Scientist: The target is an IrrE N-terminal-like domain-containing protein from Thermodesulfobium: MNKFMNKEDYYNIYPPVLPLLERFPDLINLVKPVETILEENGIEVSPIDFPSIMGLCVKKGSRSFIGYKEGVANYIKEEILLHELTHLVLHNENTLCLVGDMVSKLEVEAWKVTAVILIPKKFKFESTKDEDFYIENYLTSEDGLIRSPMLINLRNSMRL

The starting minibinder is: MSSIEKVKKKVDEKLDEFGDFSDPEKKFFKKRVDKIEKISKDIDKGTLKDNPKLKEEYIEILEALKTIFGVIIGDGGFLDALLEEAKKQ

A model of the two together, with the target as the first chain:
């Protein structure tokens, strides 16, 4: 069941998401593609010909940039972009970011923020309890989906 | 030409020339340059194609460095020759 959410609904699921929603209100209910939201807010976005890592972010002076692995499906691209955006907003003490260079706690936080934004709108559940259970399991897992956005997609593709 | 030694020198020049890099940022760049230098010895021996994970690591470091210098300094193109050669193997 897809529901229309407000900012407080996201906060009640996972409080660390709030600074992203305050900075980028169009992420509430994903009213536009993530790439469009980023570009409208002055964040450069570009594909990179990475063999295997999924993304990076760079912030120096007034420039903010997110790169994503070229050739990924659009839904994986949106997972990468939100993951890297979380680093730019919540972990902004680092001016150079690569997937796998951040401490494990910060990576888990970035995936949980990504999940809270994407899961309610991208996936249908038979009941609100099923949605809450899935999100809660994701948020409490030490390994979560830290290693790859593809793990989120594998779990959900089995429900098609 | 497209030797790793020219790239090392160029990275050092760029770090000095555009010089508001912190000590942690300098360490980040030097660690990656040292790693690509180590891998380049396998390129010189013609064995990079026999080590696909090493080739991936080399290309990933080069793409990351190219992007970072492009964003921060506006110039990452000095890495293109190494990238093109590695992708051919």
């Amino acid at each position: 069941m897809n529901k229309f959410m407000n900012k407080e609904d996201y906060y009640n699921i996972y409080p660390p998401v709030l600074p992203l929603l305050e900075r980028f209100p169009d992420l509430i209910n994903l009213v536009k593609p993530v790439e469009t939201i980023l570009e409208e807010n002055g964040i450069e976005v570009s594909p990179i010909d990475f063999p295997s890592i999924m993304g990076l972010c760079v912030k120096k002076g007034s420039r903010s940039f997110i790169g994503y692995k070229e050739g990924v499906a659009n839904y994986i691209k949106e997972e990468i972009l939100l993951h890297e955006l979380t680093h730019l907003v919540l972990h902004n003490e680092n001016t150079l970011c690569l997937v796998g260079d951040m401490v494990s706690k910060l990576e888990v936080e970035a995936w949980k923020v990504t999940a809270v934004i994407l899961i309610p709108k991208k996936f249908k559940f038979e009941s609100t309890k099923d949605e809450d259970f899935y999100i809660e399991n994701y948020l409490t897992s030490e390994d979560g989906l830290i290693r790859s956005p593809m793990l989120i997609n594998l779990r959900n593709s089995m429900r098609l | 030409m497209s030797s790793i030694e020219k790239v090392k020198k160029k990275v050092d020049e760029k770090l000095d020339e555009f010089g508001d890099f912190s000590d942690p940022e300098k360490k980040f760049f030097k660690k990656r340059v040292d790693k690509i230098e180590k891998i380049s010895k396998d390129i010189d021996k013609g064995t990079l194609k026999d080590n696909p994970k090493l080739k991936e690591e080399y290309i990933e470091i080069l793409e990351a460095l190219k992007t970072i210098f492009g964003v921060i300094i506006g110039d990452g193109g000095f890495l293109d020759a190494l990238l093109e050669e590695a992708k051919k193997q």

What does the site look like?

Colleague: The target's strands present hydrophobic Ile48, Leu56, Val58 and Phe65, along with Lys60 and Arg63. Its loops contribute Asp49 through Ile53, plus Thr95, Leu96, Leu98 and Asp101. The binder's third helix meets the strands and the Pro51 loop, while its second helix lies against the Leu96 loop. All structures and binding effects here are model predictions, so experiments might disagree.

Scientist: Our baseline is the best design so far, initially the starting one. With Glu60→Leu/Thr67→Trp in the third helix, does binding tighten or loosen?

Colleague: It is predicted to loosen greatly. Binder Glu60 hydrogen-bonds to the target's Ser52 and to the backbone at Ser52 and Ile53, which a leucine side chain cannot do. Binder Thr67 rests on target Ile48 and Phe65. Tryptophan reaches further across the strands, but the binder shifts and some second-helix contacts disappear. Either mutation could be responsible.

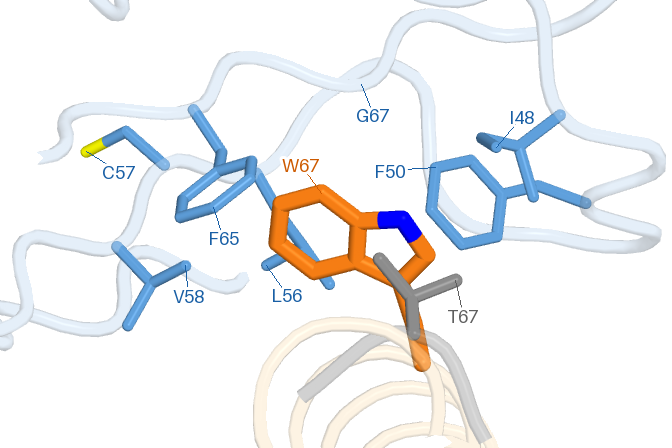
Thr67→Trp near target Ile48, Phe50, Leu56 and Phe65, with the old side chain gray, the new one orange and target residues blue. Each close-up shows one of several predicted models, with close polar atoms joined by dashes; the text counts only contacts that most of the models share.

Scientist: Is Thr67→Gln alone an upgrade or a downgrade?

Colleague: A large predicted downgrade, with no reliable bound structure. A longer, polar amide probably suits the hydrophobic patch at target Ile48 and Phe65 poorly compared with compact threonine.

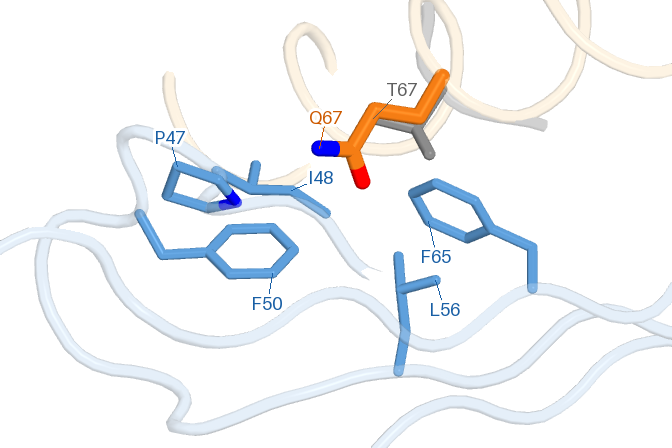
Thr67→Gln overlaid on the baseline's pose, near target Ile48, Phe50 and Phe65.

Scientist: Does Arg32→His/Ile72→Gln reduce the binder's hold?

Colleague: Yes, the modelled hold drops sharply, and the binder's placement becomes uncertain. In the baseline, second-helix Arg32 forms a salt bridge with target Asp101, and third-helix Ile72 lies against target Val58 and Lys60. Histidine is shorter and mostly uncharged, while glutamine is polar, so both interactions may suffer.

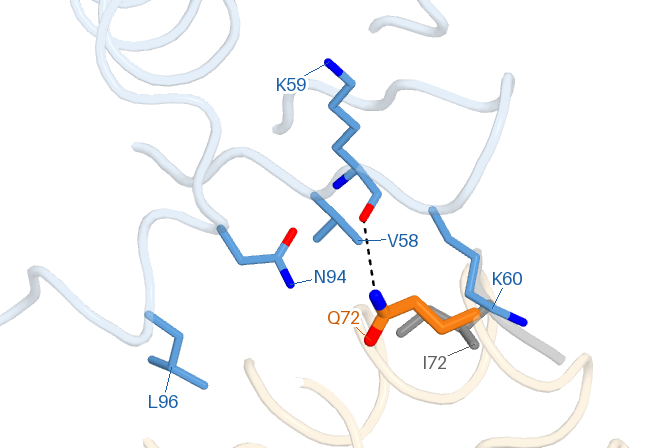
Ile72→Gln near target Val58, Lys60 and Leu96.

Scientist: Does Phe28→Leu/Gly70→Glu give the target a stronger partner?

Colleague: No, it is expected to be a weaker one. Binder Phe28 covers target Leu96 and Leu98, whereas the smaller leucine keeps only Leu98. Binder position 70 just grazes target Arg63 as either residue, so the added acid gains no salt bridge. The bridge from binder Glu25 to target Lys60 also disappears. These losses may explain the result, though neither mutation is isolated.

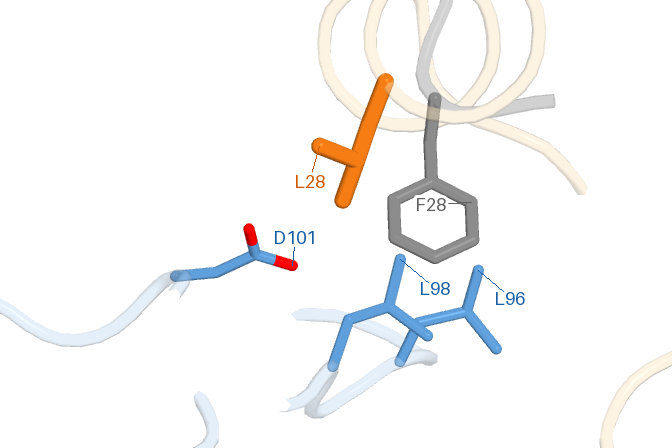
Phe28→Leu near target Leu96, Leu98 and Asp101.

Scientist: With Glu56→Asp/Glu63→Leu, is binding tighter or looser?

Colleague: Tighter, according to the prediction, so this becomes the baseline. Both sit in the third helix. Binder position 56 touches target Pro51 before and after. Binder Glu63 puts a negative charge near target Asp49, while leucine removes it and nestles against target Ile48 and Phe50. Binder Ile68 also gains contact with target Leu98. Less repulsion and better hydrophobic packing are plausible reasons, but this pair alone cannot assign credit.

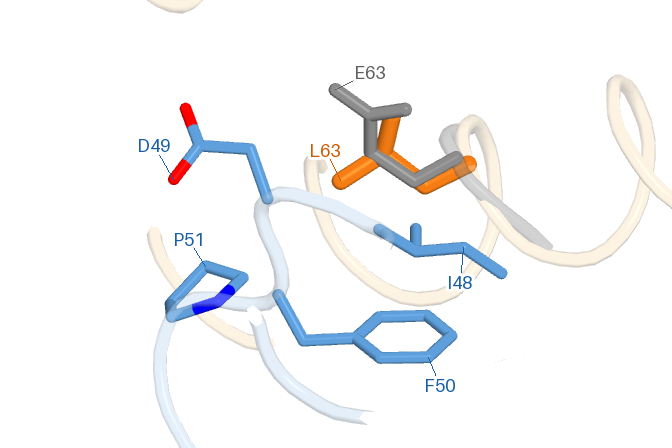
Glu63→Leu near target Ile48, Asp49 and Phe50.

Scientist: Is Ile59→Thr/Ala64→Arg an upgrade or a downgrade?

Colleague: A computed downgrade. Binder position 59 stays against target Pro51. Binder Ala64 only brushes target Phe50 and Leu56, whereas arginine presses against target Ile53 and Leu56. Meanwhile, binder Phe28 and Ile68 both lose target Leu98. A long, charged side chain may fit badly among these hydrophobic residues, though the more polar threonine could contribute too.

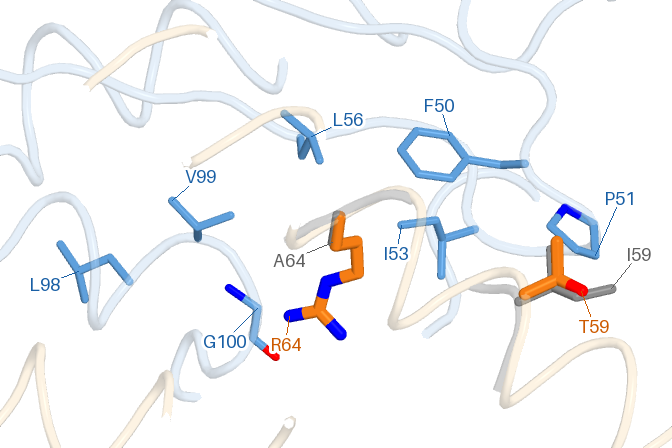
Ile59→Thr/Ala64→Arg near target Phe50, Pro51, Ile53 and Leu56.

Scientist: Does Val71→Asp weaken the hold?

Colleague: Yes, severely in the model, which finds no convincing way to seat the binder. Third-helix Val71 sits on target Val58 and Phe65 and makes a backbone hydrogen bond with target Arg63. Burying a carboxylate on that nonpolar surface is probably costly, even with an arginine nearby.

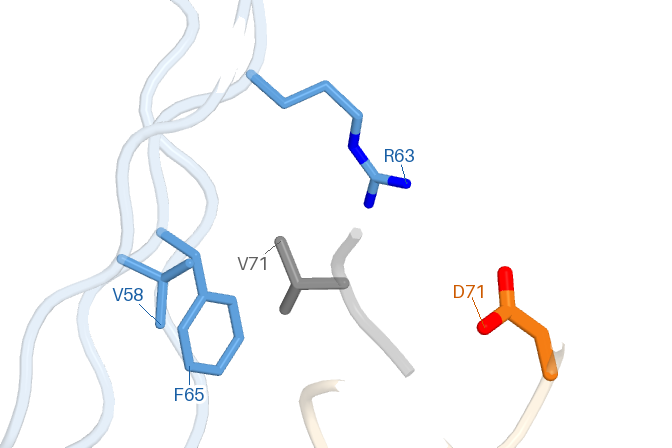
Val71→Asp overlaid on the baseline's pose, near target Val58, Arg63 and Phe65.

Scientist: Does Glu25→Met/Val71→Thr make a stronger partner?

Colleague: No, a much weaker one is predicted. Methionine keeps second-helix Glu25's contact with target Leu96, but loses its salt bridge to target Lys60 and hydrogen bond to target Thr95. Binder Asp20's backbone bond to that lysine goes too. Binder Thr71, though shaped like valine, keeps the backbone bond but loses the packing on target Val58 and Phe65. Both mutations may cost something.

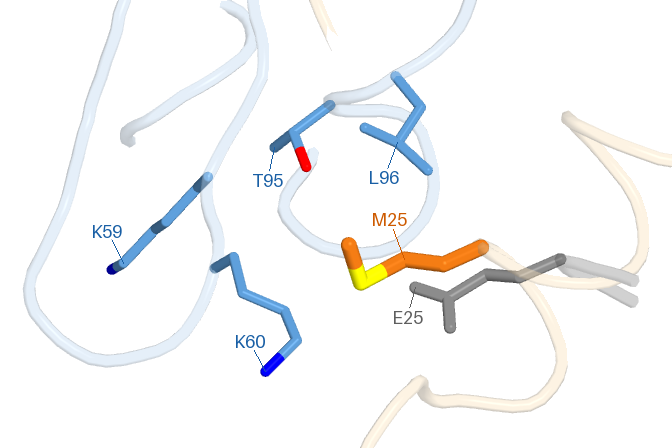
Glu25→Met near target Lys60, Thr95 and Leu96.

Scientist: Does Phe21→Lys/Glu60→Leu tighten or loosen binding?

Colleague: Predicted binding is far looser, and no dependable pose emerges. Phe21, in a binder loop, has only a glancing contact with target Lys60, so lysine could bring like charges together. Leucine again removes the acid that bonds to the target's Ser52 loop. Both Leu60 variants fare badly, but each has a second mutation.

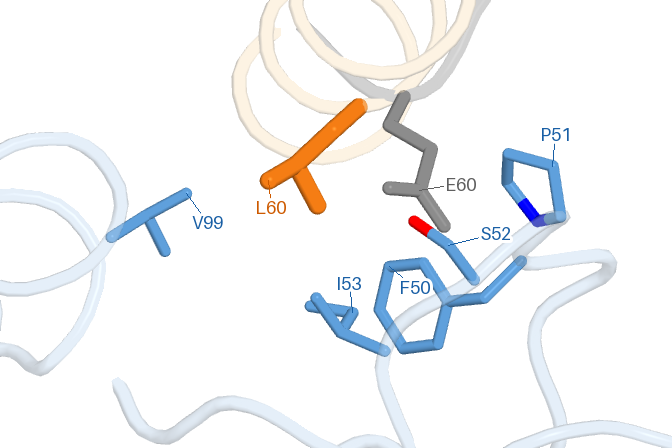
Glu60→Leu near target Pro51, Ser52 and Ile53.

Scientist: And Glu25→Leu by itself, upgrade or downgrade?

Colleague: A downgrade in the prediction. Leucine loses the bonds to target Lys60 and Thr95 and hardly reaches target Leu96. Binder Phe18 gains contact with that lysine, but binder Asp20 loses its backbone bond to it. As with methionine, hydrophobic bulk seems a poor substitute for the acid's polar interactions.

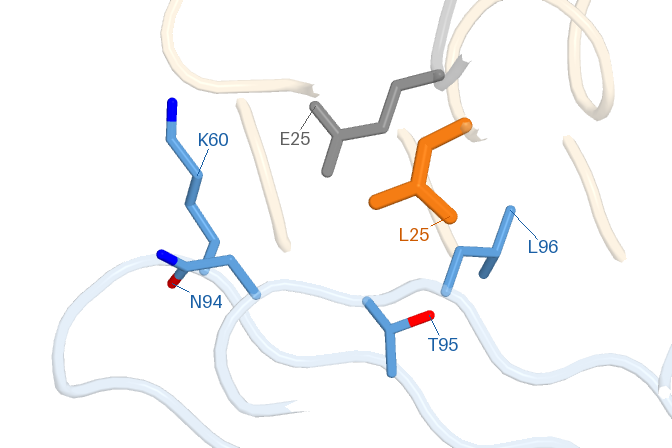
Glu25→Leu near target Lys60, Thr95 and Leu96.

Scientist: Does the reversion Leu63→Glu reduce the hold?

Colleague: Yes, the computed hold is reduced. The binder's negative charge returns beside target Asp49, and its contacts with target Ile48 and Leu98 go. Since binder Asp56 stays in place, this isolates a benefit from Leu63, likely through both packing and relief of repulsion.

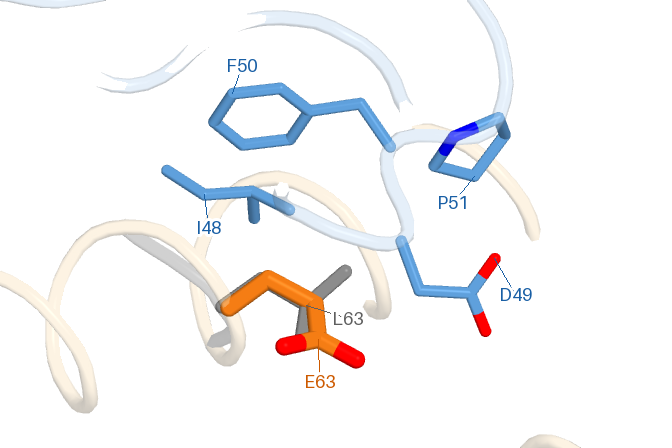
Leu63→Glu near target Ile48, Asp49 and Phe50.

Scientist: Is Asp56→Ile/Thr67→Met a stronger partner than the baseline?

Colleague: No, it is modelled as weaker. Isoleucine still touches target Pro51, and methionine still touches target Ile48 and Phe65, but binder Leu63 loses Ile48. Methionine may crowd its neighbor one helical turn away, although the contacts don't establish which mutation matters.

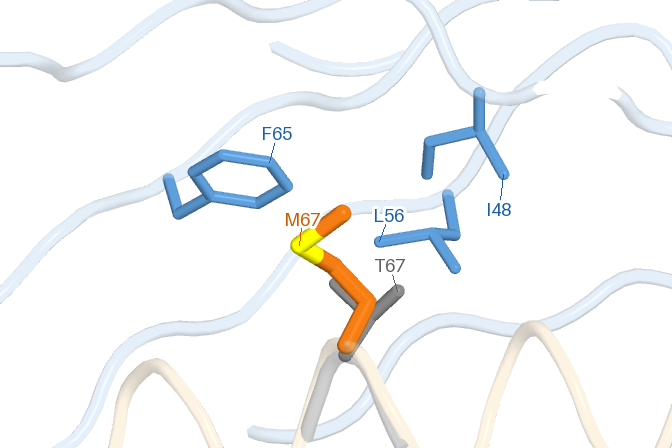
Thr67→Met near target Ile48, Leu56 and Phe65.

Scientist: With Phe28→Ile/Ile72→Trp, is binding tightened or loosened?

Colleague: Loosened, going by the prediction. Binder Ile28 touches target Leu96 and Leu98, where this baseline's phenylalanine touches just Leu98. Tryptophan retains target Val58 and Lys60, adds Thr95 and Leu96, and hydrogen-bonds to the target's Lys59 backbone. Binder Phe29 does lose target Leu96, but the mostly expanded contacts don't readily explain the decline.

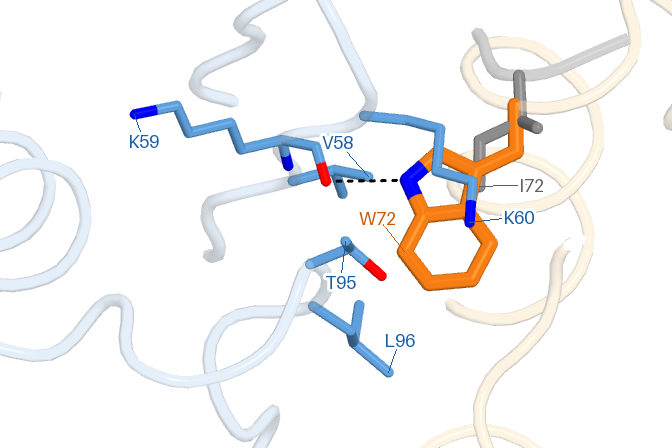
Ile72→Trp near target Val58, Lys59, Lys60 and Leu96.

Scientist: Is Glu60→Trp/Ile68→Leu an upgrade or a downgrade?

Colleague: A steep downgrade is predicted. Tryptophan lies against target Phe50, Pro51 and Met54, giving up the hydrogen bonds to Ser52 and Ile53. Binder position 68, also in the third helix, trades target Leu98 for Val58. Losing those bonds is a likely cause, consistent with the Leu60 variants, though the second mutation may matter.

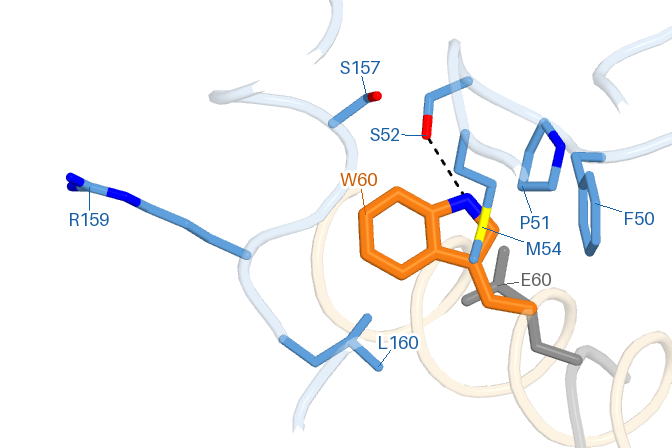
Glu60→Trp near target Phe50, Pro51, Ser52 and Met54.

Scientist: Does Glu60→Asp reduce the hold?

Colleague: No, the predicted hold becomes firmer, and this is the new baseline. Aspartate preserves the hydrogen bonds to target Ser52 and the Ser52 and Ile53 backbone, and still touches Pro51 and Ile53. Binder Leu63 gains contact with target Asp49. The shorter, less flexible side chain may make the same bonds with a snugger fit.

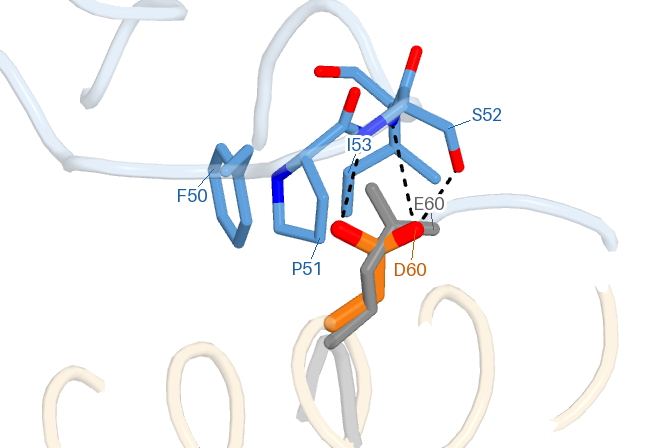
Glu60→Asp near target Pro51, Ser52 and Ile53.

Scientist: Does Lys27→Asp/Thr67→Val offer a stronger partner?

Colleague: No, a roughly equivalent one in the model, so the baseline stays. Second-helix position 27 has no lasting target contact either way. Valine keeps target Ile48 and Phe65 but loses Leu56, while other contacts come and go. Its threonine-like size may be why it is tolerated.

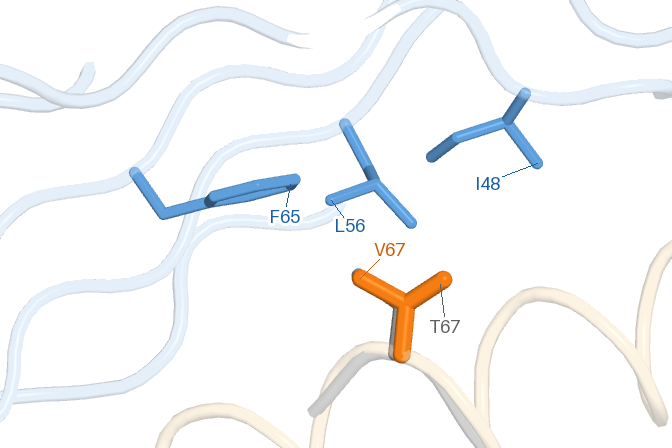
Thr67→Val near target Ile48, Leu56 and Phe65.

Scientist: With Lys45→Asn, is binding tighter or looser?

Colleague: Seemingly neither, by prediction, and the mutation isn't kept. Neither side chain at this second-helix position consistently touches the target, which probably explains it.

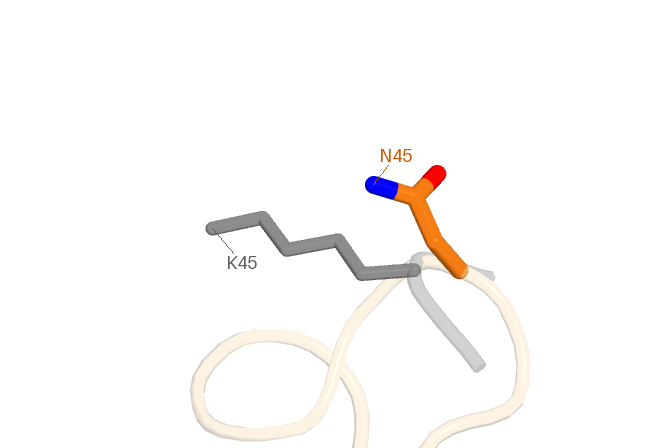
Lys45→Asn, with no target residue close enough to show.

Scientist: Which design is best overall?

Colleague: The one carrying Glu56→Asp/Glu60→Asp/Glu63→Leu. It is predicted to bind far better than the start, with a confidently modelled interface. Its sequence is: MSSIEKVKKKVDEKLDEFGDFSDPEKKFFKKRVDKIEKISKDIDKGTLKDNPKLKDEYIDILLALKTIFGVIIGDGGFLDALLEEAKKQ

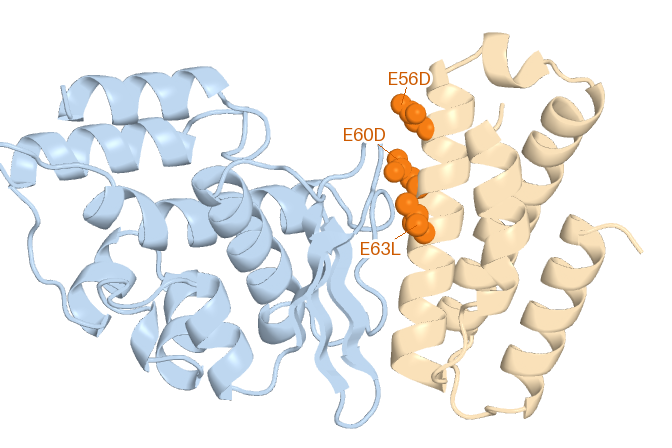
The final complex, with the target pale blue, the binder pale orange and side chains that differ from the start as orange spheres.

Scientist: So what does this target want from a binder?

Colleague: The predictions favor compact hydrophobic packing flanked by well-placed acids. On the binder, that means Leu63 against target Ile48 and Phe50, a small branched threonine or valine at 67, and nonpolar Val71 over target Val58 and Phe65. Binder position 60 favors an acid that bonds to the target's Ser52 loop, with aspartate ahead of glutamate. Binder Glu25 supplies the other acid, pairing with target Lys60 and Thr95.

Binder Phe28, Phe29 and Ile72 cover the target's Leu96 loop and Val58, Arg32 pairs with target Asp101, and Asp56 and Ile59 flank target Pro51. None of these is varied alone, so their preferences are less certain.

The predictions argue against negative charge beside target Asp49, polar replacements for binder Val71, long or bulky residues at binder position 67, and hydrophobic replacements for the acids at binder positions 25 and 60. Simply touching more of the target does not guarantee better predicted binding.